Interviewer: The target is a winged helix family transcriptional regulator from the Terrabacteria group: MPVELTYKEFELLRFMAARPGKVFTRETLLEQVWGYDYFGGARTVDVHIRRIRSKIEREGRTYIRTVRGVGYIFEPLENPDPHLAGGDPAPKGPSH

The starting nanobody, numbered sequentially along its chain, is: QVQLQESGGGLVQPGGSLRLSCAASGFTDNPSVDYWVRQAPEKGLEWVSTISDDGSRKYYADSVKGRFTVSRDNAKNTLYLQMNSLKPEDAAQYYCAKLVFYSDRSVAYYRGQGTQVTVSS

A model of the two together, with the target as the first chain:
Amino acid sequence: MPVELTYKEFELLRFMAARPGKVFTRETLLEQVWGYDYFGGARTVDVHIRRIRSKIEREGRTYIRTVRGVGYIFEPLENPDPHLAGGDPAPKGPSH
Amino acid sequence: QVQLQESGGGLVQPGGSLRLSCAASGFTDNPSVDYWVRQAPEKGLEWVSTISDDGSRKYYADSVKGRFTVSRDNAKNTLYLQMNSLKPEDAAQYYCAKLVFYSDRSVAYYRGQGTQVTVSS
């Protein structure tokens, strides 16, 4: 089922999804998605990543991983390893 | 309704080659990112390769770089994965997937049923 995103959530996800496996700093994402003349801080990126995750990362699907101390990476996974992801145990029927 | 259908899996000896196909139907001309993922019984899902919708950008997991080649034929709406120098650790169910960016700013994820690749000596 399609998931609606705000304009910047959509642009941020599209930018990252077109470049999978590449780690981006918050500063790079801010410059590339919001532009060089954006006056907000890099925390804007964190807020948008959180919103994207809440909207599209469910039922064992993850797309964006935080690289601690560095930034974010687009890395699509389904039913991630519970040890690595810290997620819920797999249900017996259709997954959550 | 949209569909993705993988084919081309099978049994191959170590060092052998296989070519996987993923036929897409029901999709419209919206930006998308197409990719291959795989799942081995003892591991979770693993990203394998990604290709841009025009085919100009291709990305690979380190574990397959240099051995696998992703490609597409947009006239046939078909995604390919050429797998060379196969190793036992490549044995998995292989899925194609598509993330579609619609003009109303909605995003949708689609995945096929998969095709099994078995590598045995």

Designer: Every structure and effect on binding here is a prediction model's presumably reasonable guess, not a measurement.

Interviewer: What happens with F101G in the binder's CDR3?

Designer: F101 rests against the target's helical residues F10, L13, R14 and A17. With glycine, predicted binding is far weaker, and the binder cannot be placed reliably. The ring probably anchors the loop to this helix.

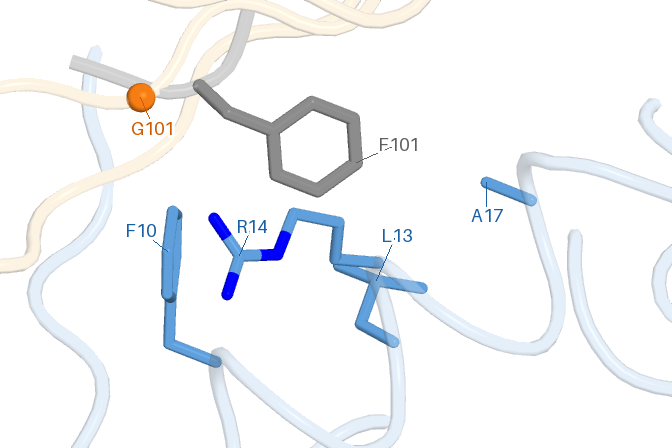
F101G is shown with target F10, L13, R14 and A17, the old side chain in gray, the new residue in orange and the target's residues in blue. Only one of the repeated predictions is pictured each time, with dashes for its possible hydrogen bonds; the text counts only contacts that most of the models share.

Interviewer: And F101I, against that same patch?

Designer: Predicted affinity is again much lower. Isoleucine reaches target F10 and L13 but not R14 or A17, and the binder shifts. Being hydrophobic seems insufficient without the ring's breadth.

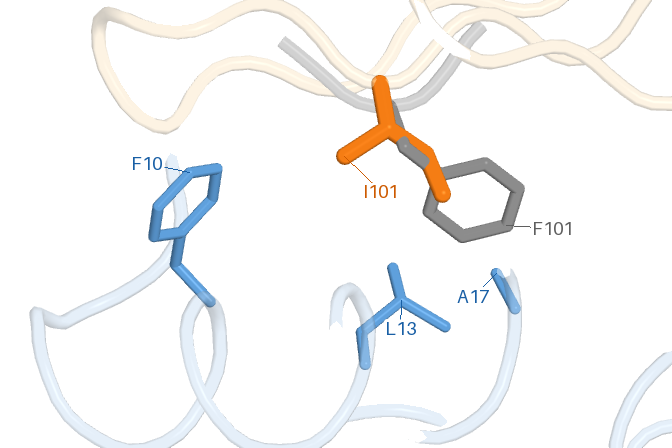
F101I is shown with target F10, L13 and A17, the old binder overlaid on the new pose.

Interviewer: What about V33I in CDR1?

Designer: V33 touches target A17. The mutation is predicted to be severely damaging. Isoleucine keeps that contact and adds target A18, so the contacts alone don't explain it; perhaps space is tight.

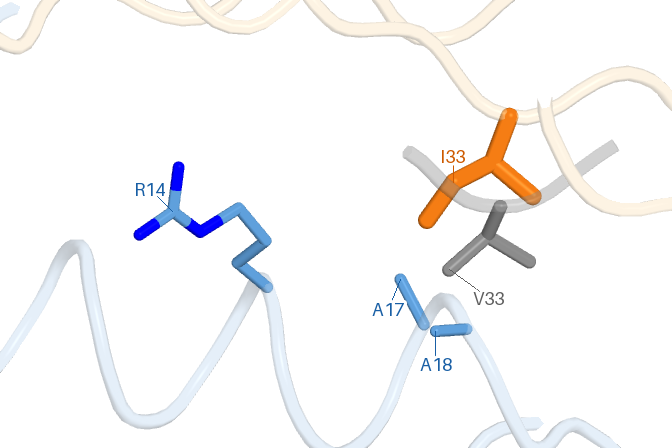
V33I is shown with target R14, A17 and A18.

Interviewer: How does Y109R in CDR3 fare?

Designer: Y109 lies against target R61 and E78, hydrogen bonding to the latter. Predicted binding is stronger, and this design becomes the incumbent. Arginine forms a salt bridge with E78, which binder Y35 now also touches and hydrogen bonds to. Those gains apparently outweigh having R61's positive charge close by.

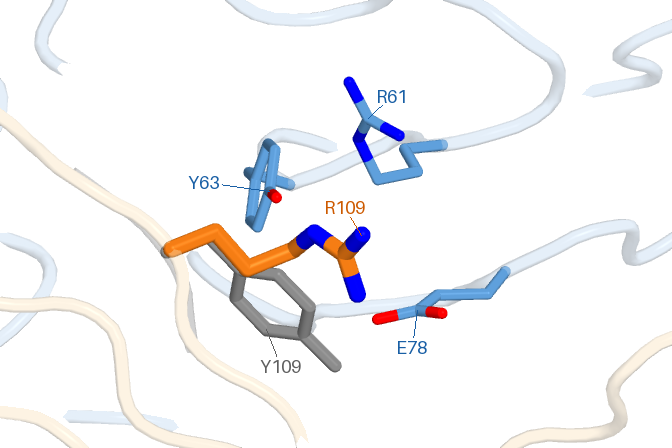
Y109R is shown with target R61, Y63 and E78.

Interviewer: With R109 in place, what does S52T in CDR2 do?

Designer: S52 sits against P20 in a target loop. Threonine lowers predicted affinity. It leaves P20 and only grazes target A18, and although binder Y59 gains target R19, binder V33 and Y35 lose target F74 and E78, respectively. The extra methyl may nudge the interface out of alignment.

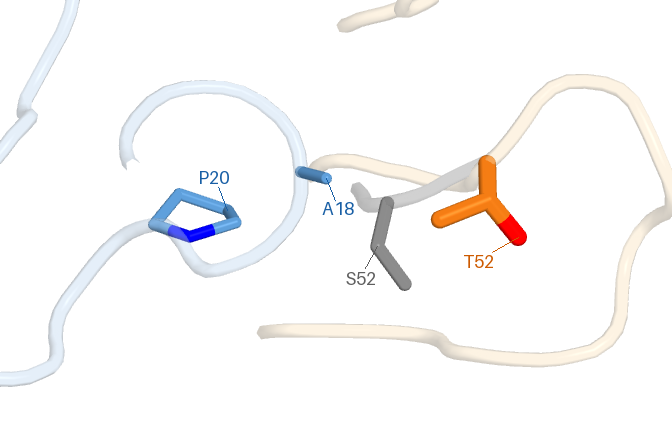
S52T is shown with target A18 and P20.

Interviewer: And V107A in CDR3?

Designer: V107 makes a backbone hydrogen bond with target V3 and nestles against target L5, F10 and L13. Alanine is predicted to be damaging. The backbone bond survives but the packing goes, suggesting that this hydrophobic patch needs filling.

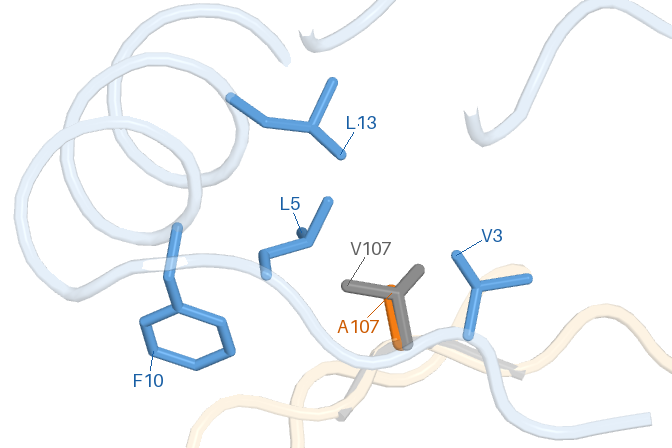
V107A is shown with target V3, L5, F10 and L13.

Interviewer: What about R109G, at the arginine that touches target R61 and pairs with E78?

Designer: Predicted binding is weaker. Glycine makes no lasting contact, binder Y35 loses its hold on E78, and binder R111 comes near the like charge of R61. Losing the salt bridge is probably much of the cost.

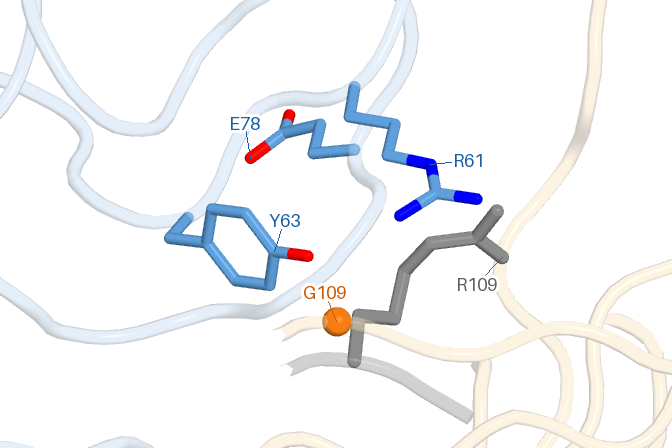
R109G is shown with target R61, Y63 and E78.

Interviewer: How does Y35M in CDR1 compare with the incumbent?

Designer: Y35 contacts target P76 and E78, with a hydrogen bond to E78. Methionine gives lower predicted affinity. It retains only P76, though that alone doesn't establish the lost bond as the cause.

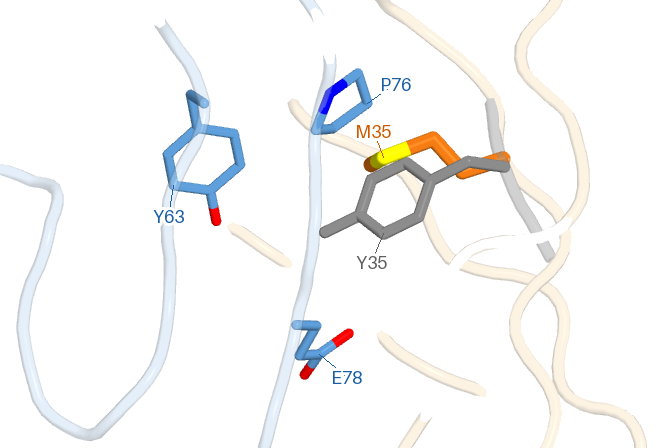
Y35M is shown with target Y63, P76 and E78.

Interviewer: What does A108V in CDR3 do?

Designer: A108 touches P2 near the start of the target chain. Valine is predicted to be damaging. It still touches just P2, so the contacts offer no explanation.

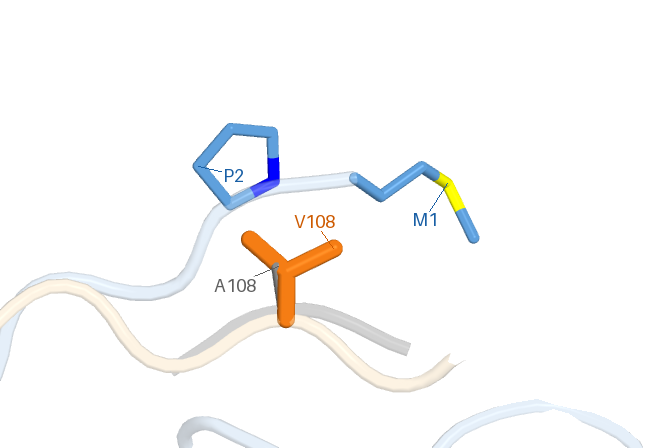
A108V is shown with target M1 and P2.

Interviewer: And A108K, beside that same proline?

Designer: Here too, predicted binding is weaker, although lysine reaches target M1 as well as P2. Since both a branched and a long side chain fall short, the position may favor something small.

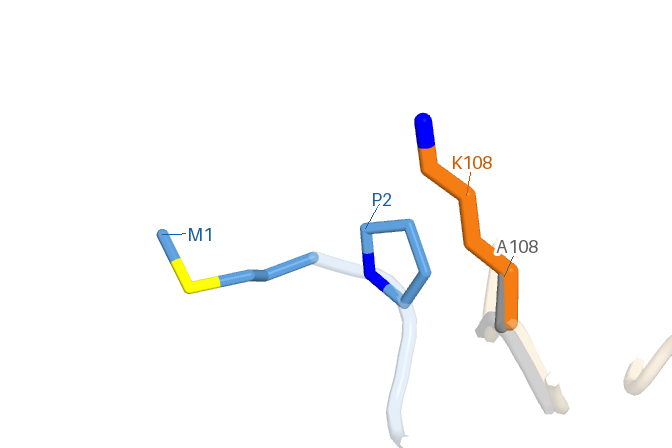
A108K is shown with target M1 and P2.

Interviewer: What happens when P31F in CDR1 and S106T in CDR3 come together?

Designer: P31 has no consistent contact, while S106 only brushes target P2, V3, E4 and F10. The pair is predicted to be advantageous, and both join the incumbent. F31 lies on the target helix at R14, A17 and A18, and T106 settles against P2. Added packing plausibly helps, but neither mutation appears alone, so the credit can't be assigned.

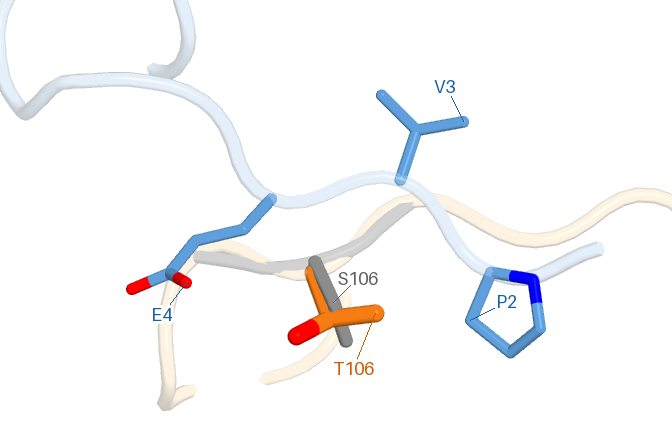
S106T is shown with target P2, V3 and E4.

Interviewer: How about R57Y in CDR2?

Designer: R57 rests on target R19 and P20, close to target K22. Predicted affinity is higher, making this design the incumbent. Tyrosine keeps both packing partners without placing a positive charge near K22, which likely relieves repulsion.

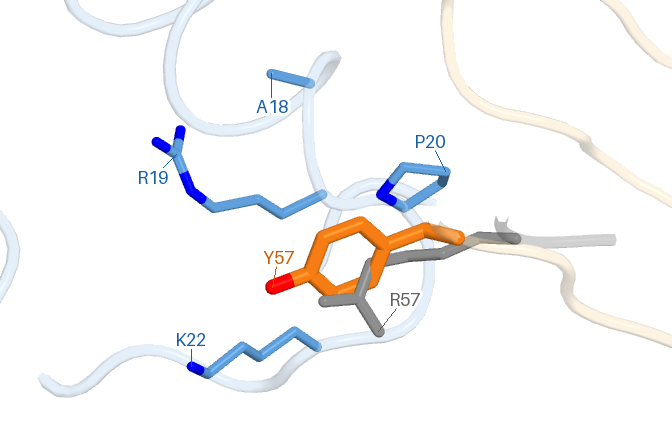
R57Y is shown with target A18, R19, P20 and K22.

Interviewer: What does V33I do in this background?

Designer: V33 now touches target A17 and F74. With isoleucine, predicted binding is weaker, and only the A17 contact remains. It has fallen short in both backgrounds, suggesting that valine's size suits the space better.

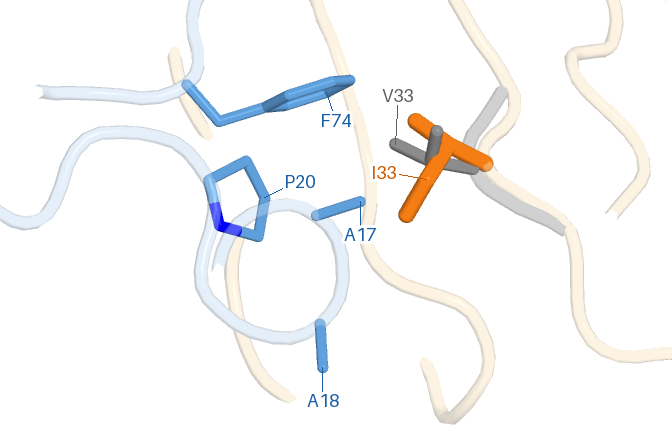
V33I is shown with target A17, A18, P20 and F74.

Interviewer: And R105L in CDR3?

Designer: R105 pairs backbone to backbone with target L5, also hydrogen bonds to that backbone through its side chain, and leans on target Y7 and F10. Leucine is predicted to be tolerated, with little change, so the incumbent keeps arginine. The backbone pairing and aromatic contacts persist, and presumably matter more than the charge.

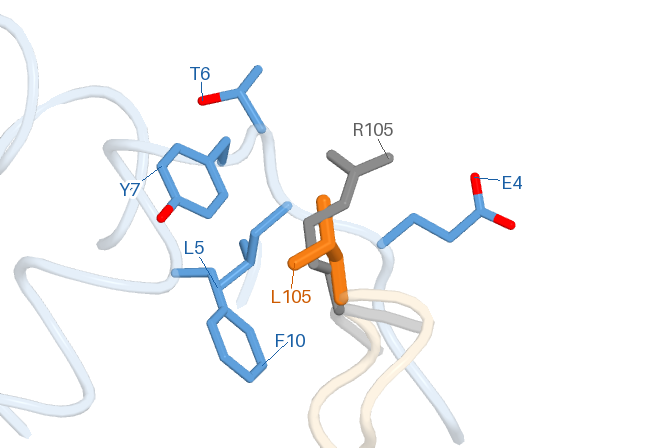
R105L is shown with target E4, L5, T6, Y7 and F10.

Interviewer: What about Y57Q, where the tyrosine covers target R19 and P20?

Designer: That lowers predicted affinity. Glutamine holds P20 but loses R19. Neutrality alone apparently can't match a ring that packs against both.

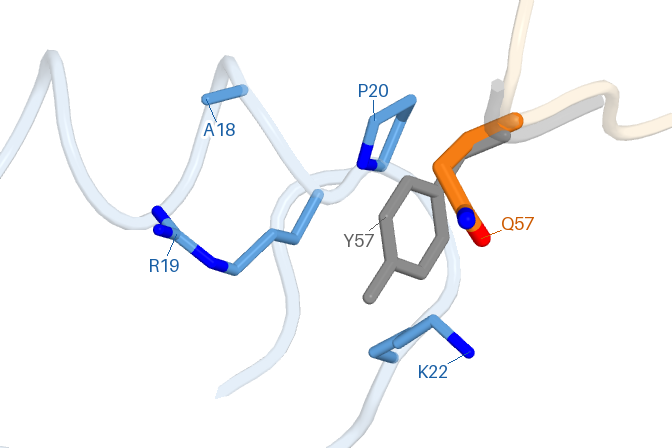
Y57Q is shown with target A18, R19, P20 and K22.

Interviewer: How does S52V fare, replacing the serine against target P20?

Designer: It is predicted to be damaging. Valine keeps P20 and adds target A18, while the binder's framework residue L45 loses target P80. Like threonine, it branches near the backbone and may be too bulky here.

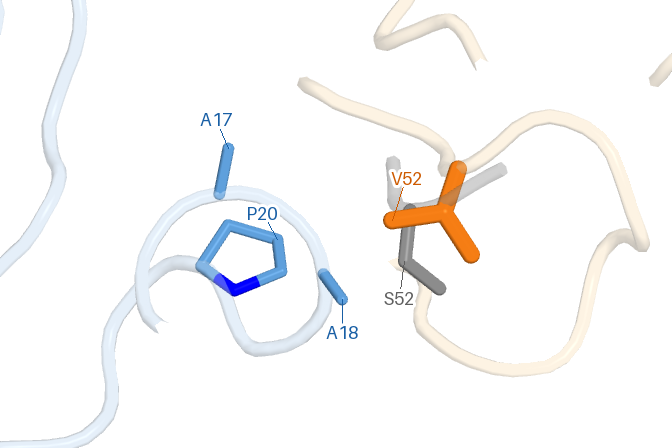
S52V is shown with target A17, A18 and P20.

Interviewer: And Y35I, at the tyrosine that touches target P76 and bonds to E78?

Designer: Predicted affinity is about unchanged, and Y35 stays. Isoleucine keeps only P76. Binder V33 and L45 lose target F74 and P80, but binder R109 gains a hydrogen bond to target Y63, which may compensate. Methionine also lost E78, in an earlier background, so that bond alone doesn't seem to decide the outcome.

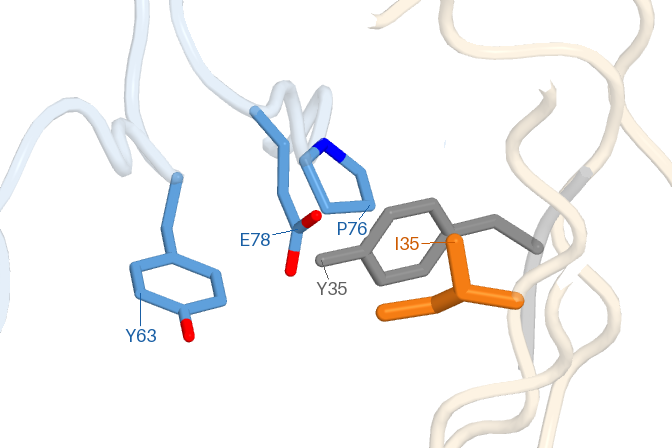
Y35I is shown with target Y63, P76 and E78.

Interviewer: Which design comes out best overall?

Designer: The one carrying P31F, R57Y, S106T and Y109R, whose predicted binding is far stronger than the starting design's, with a confidently modelled interface: QVQLQESGGGLVQPGGSLRLSCAASGFTDNFSVDYWVRQAPEKGLEWVSTISDDGSYKYYADSVKGRFTVSRDNAKNTLYLQMNSLKPEDAAQYYCAKLVFYSDRTVARYRGQGTQVTVSS

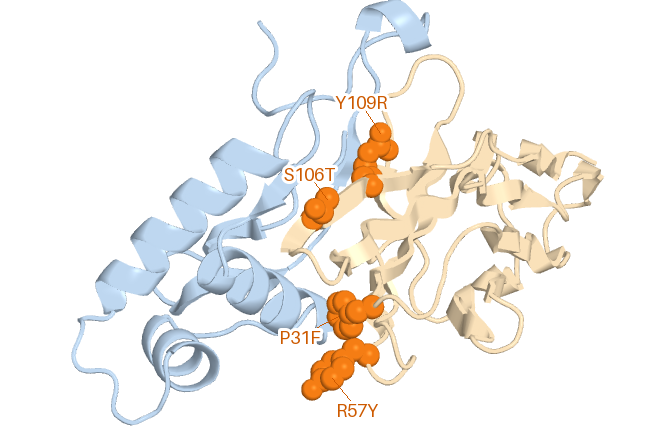
The whole final complex shows the target in pale blue and the binder in pale orange, with side chains that differ from the start as orange spheres.

Interviewer: What does this target want from a binder?

Designer: The predictions favor hydrophobic cover for the target's helix and neighboring strand, with a broad ring at binder position 101 and valine at 107. Binder residues 105 and 107 pair with that strand's backbone, and 105 can be arginine or leucine. Binder F31 and T106 are favored together.

Around that core, they favor arginine at binder 109 to pair with target E78, and a neutral aromatic at binder 57 beside target R19, P20 and K22. Binder 35 accepts tyrosine or isoleucine, while methionine does less well. They disfavor shrinking binder 101, 107 or 109, and enlarging binder V33, S52 or A108, even when the larger side chain reaches more of the target.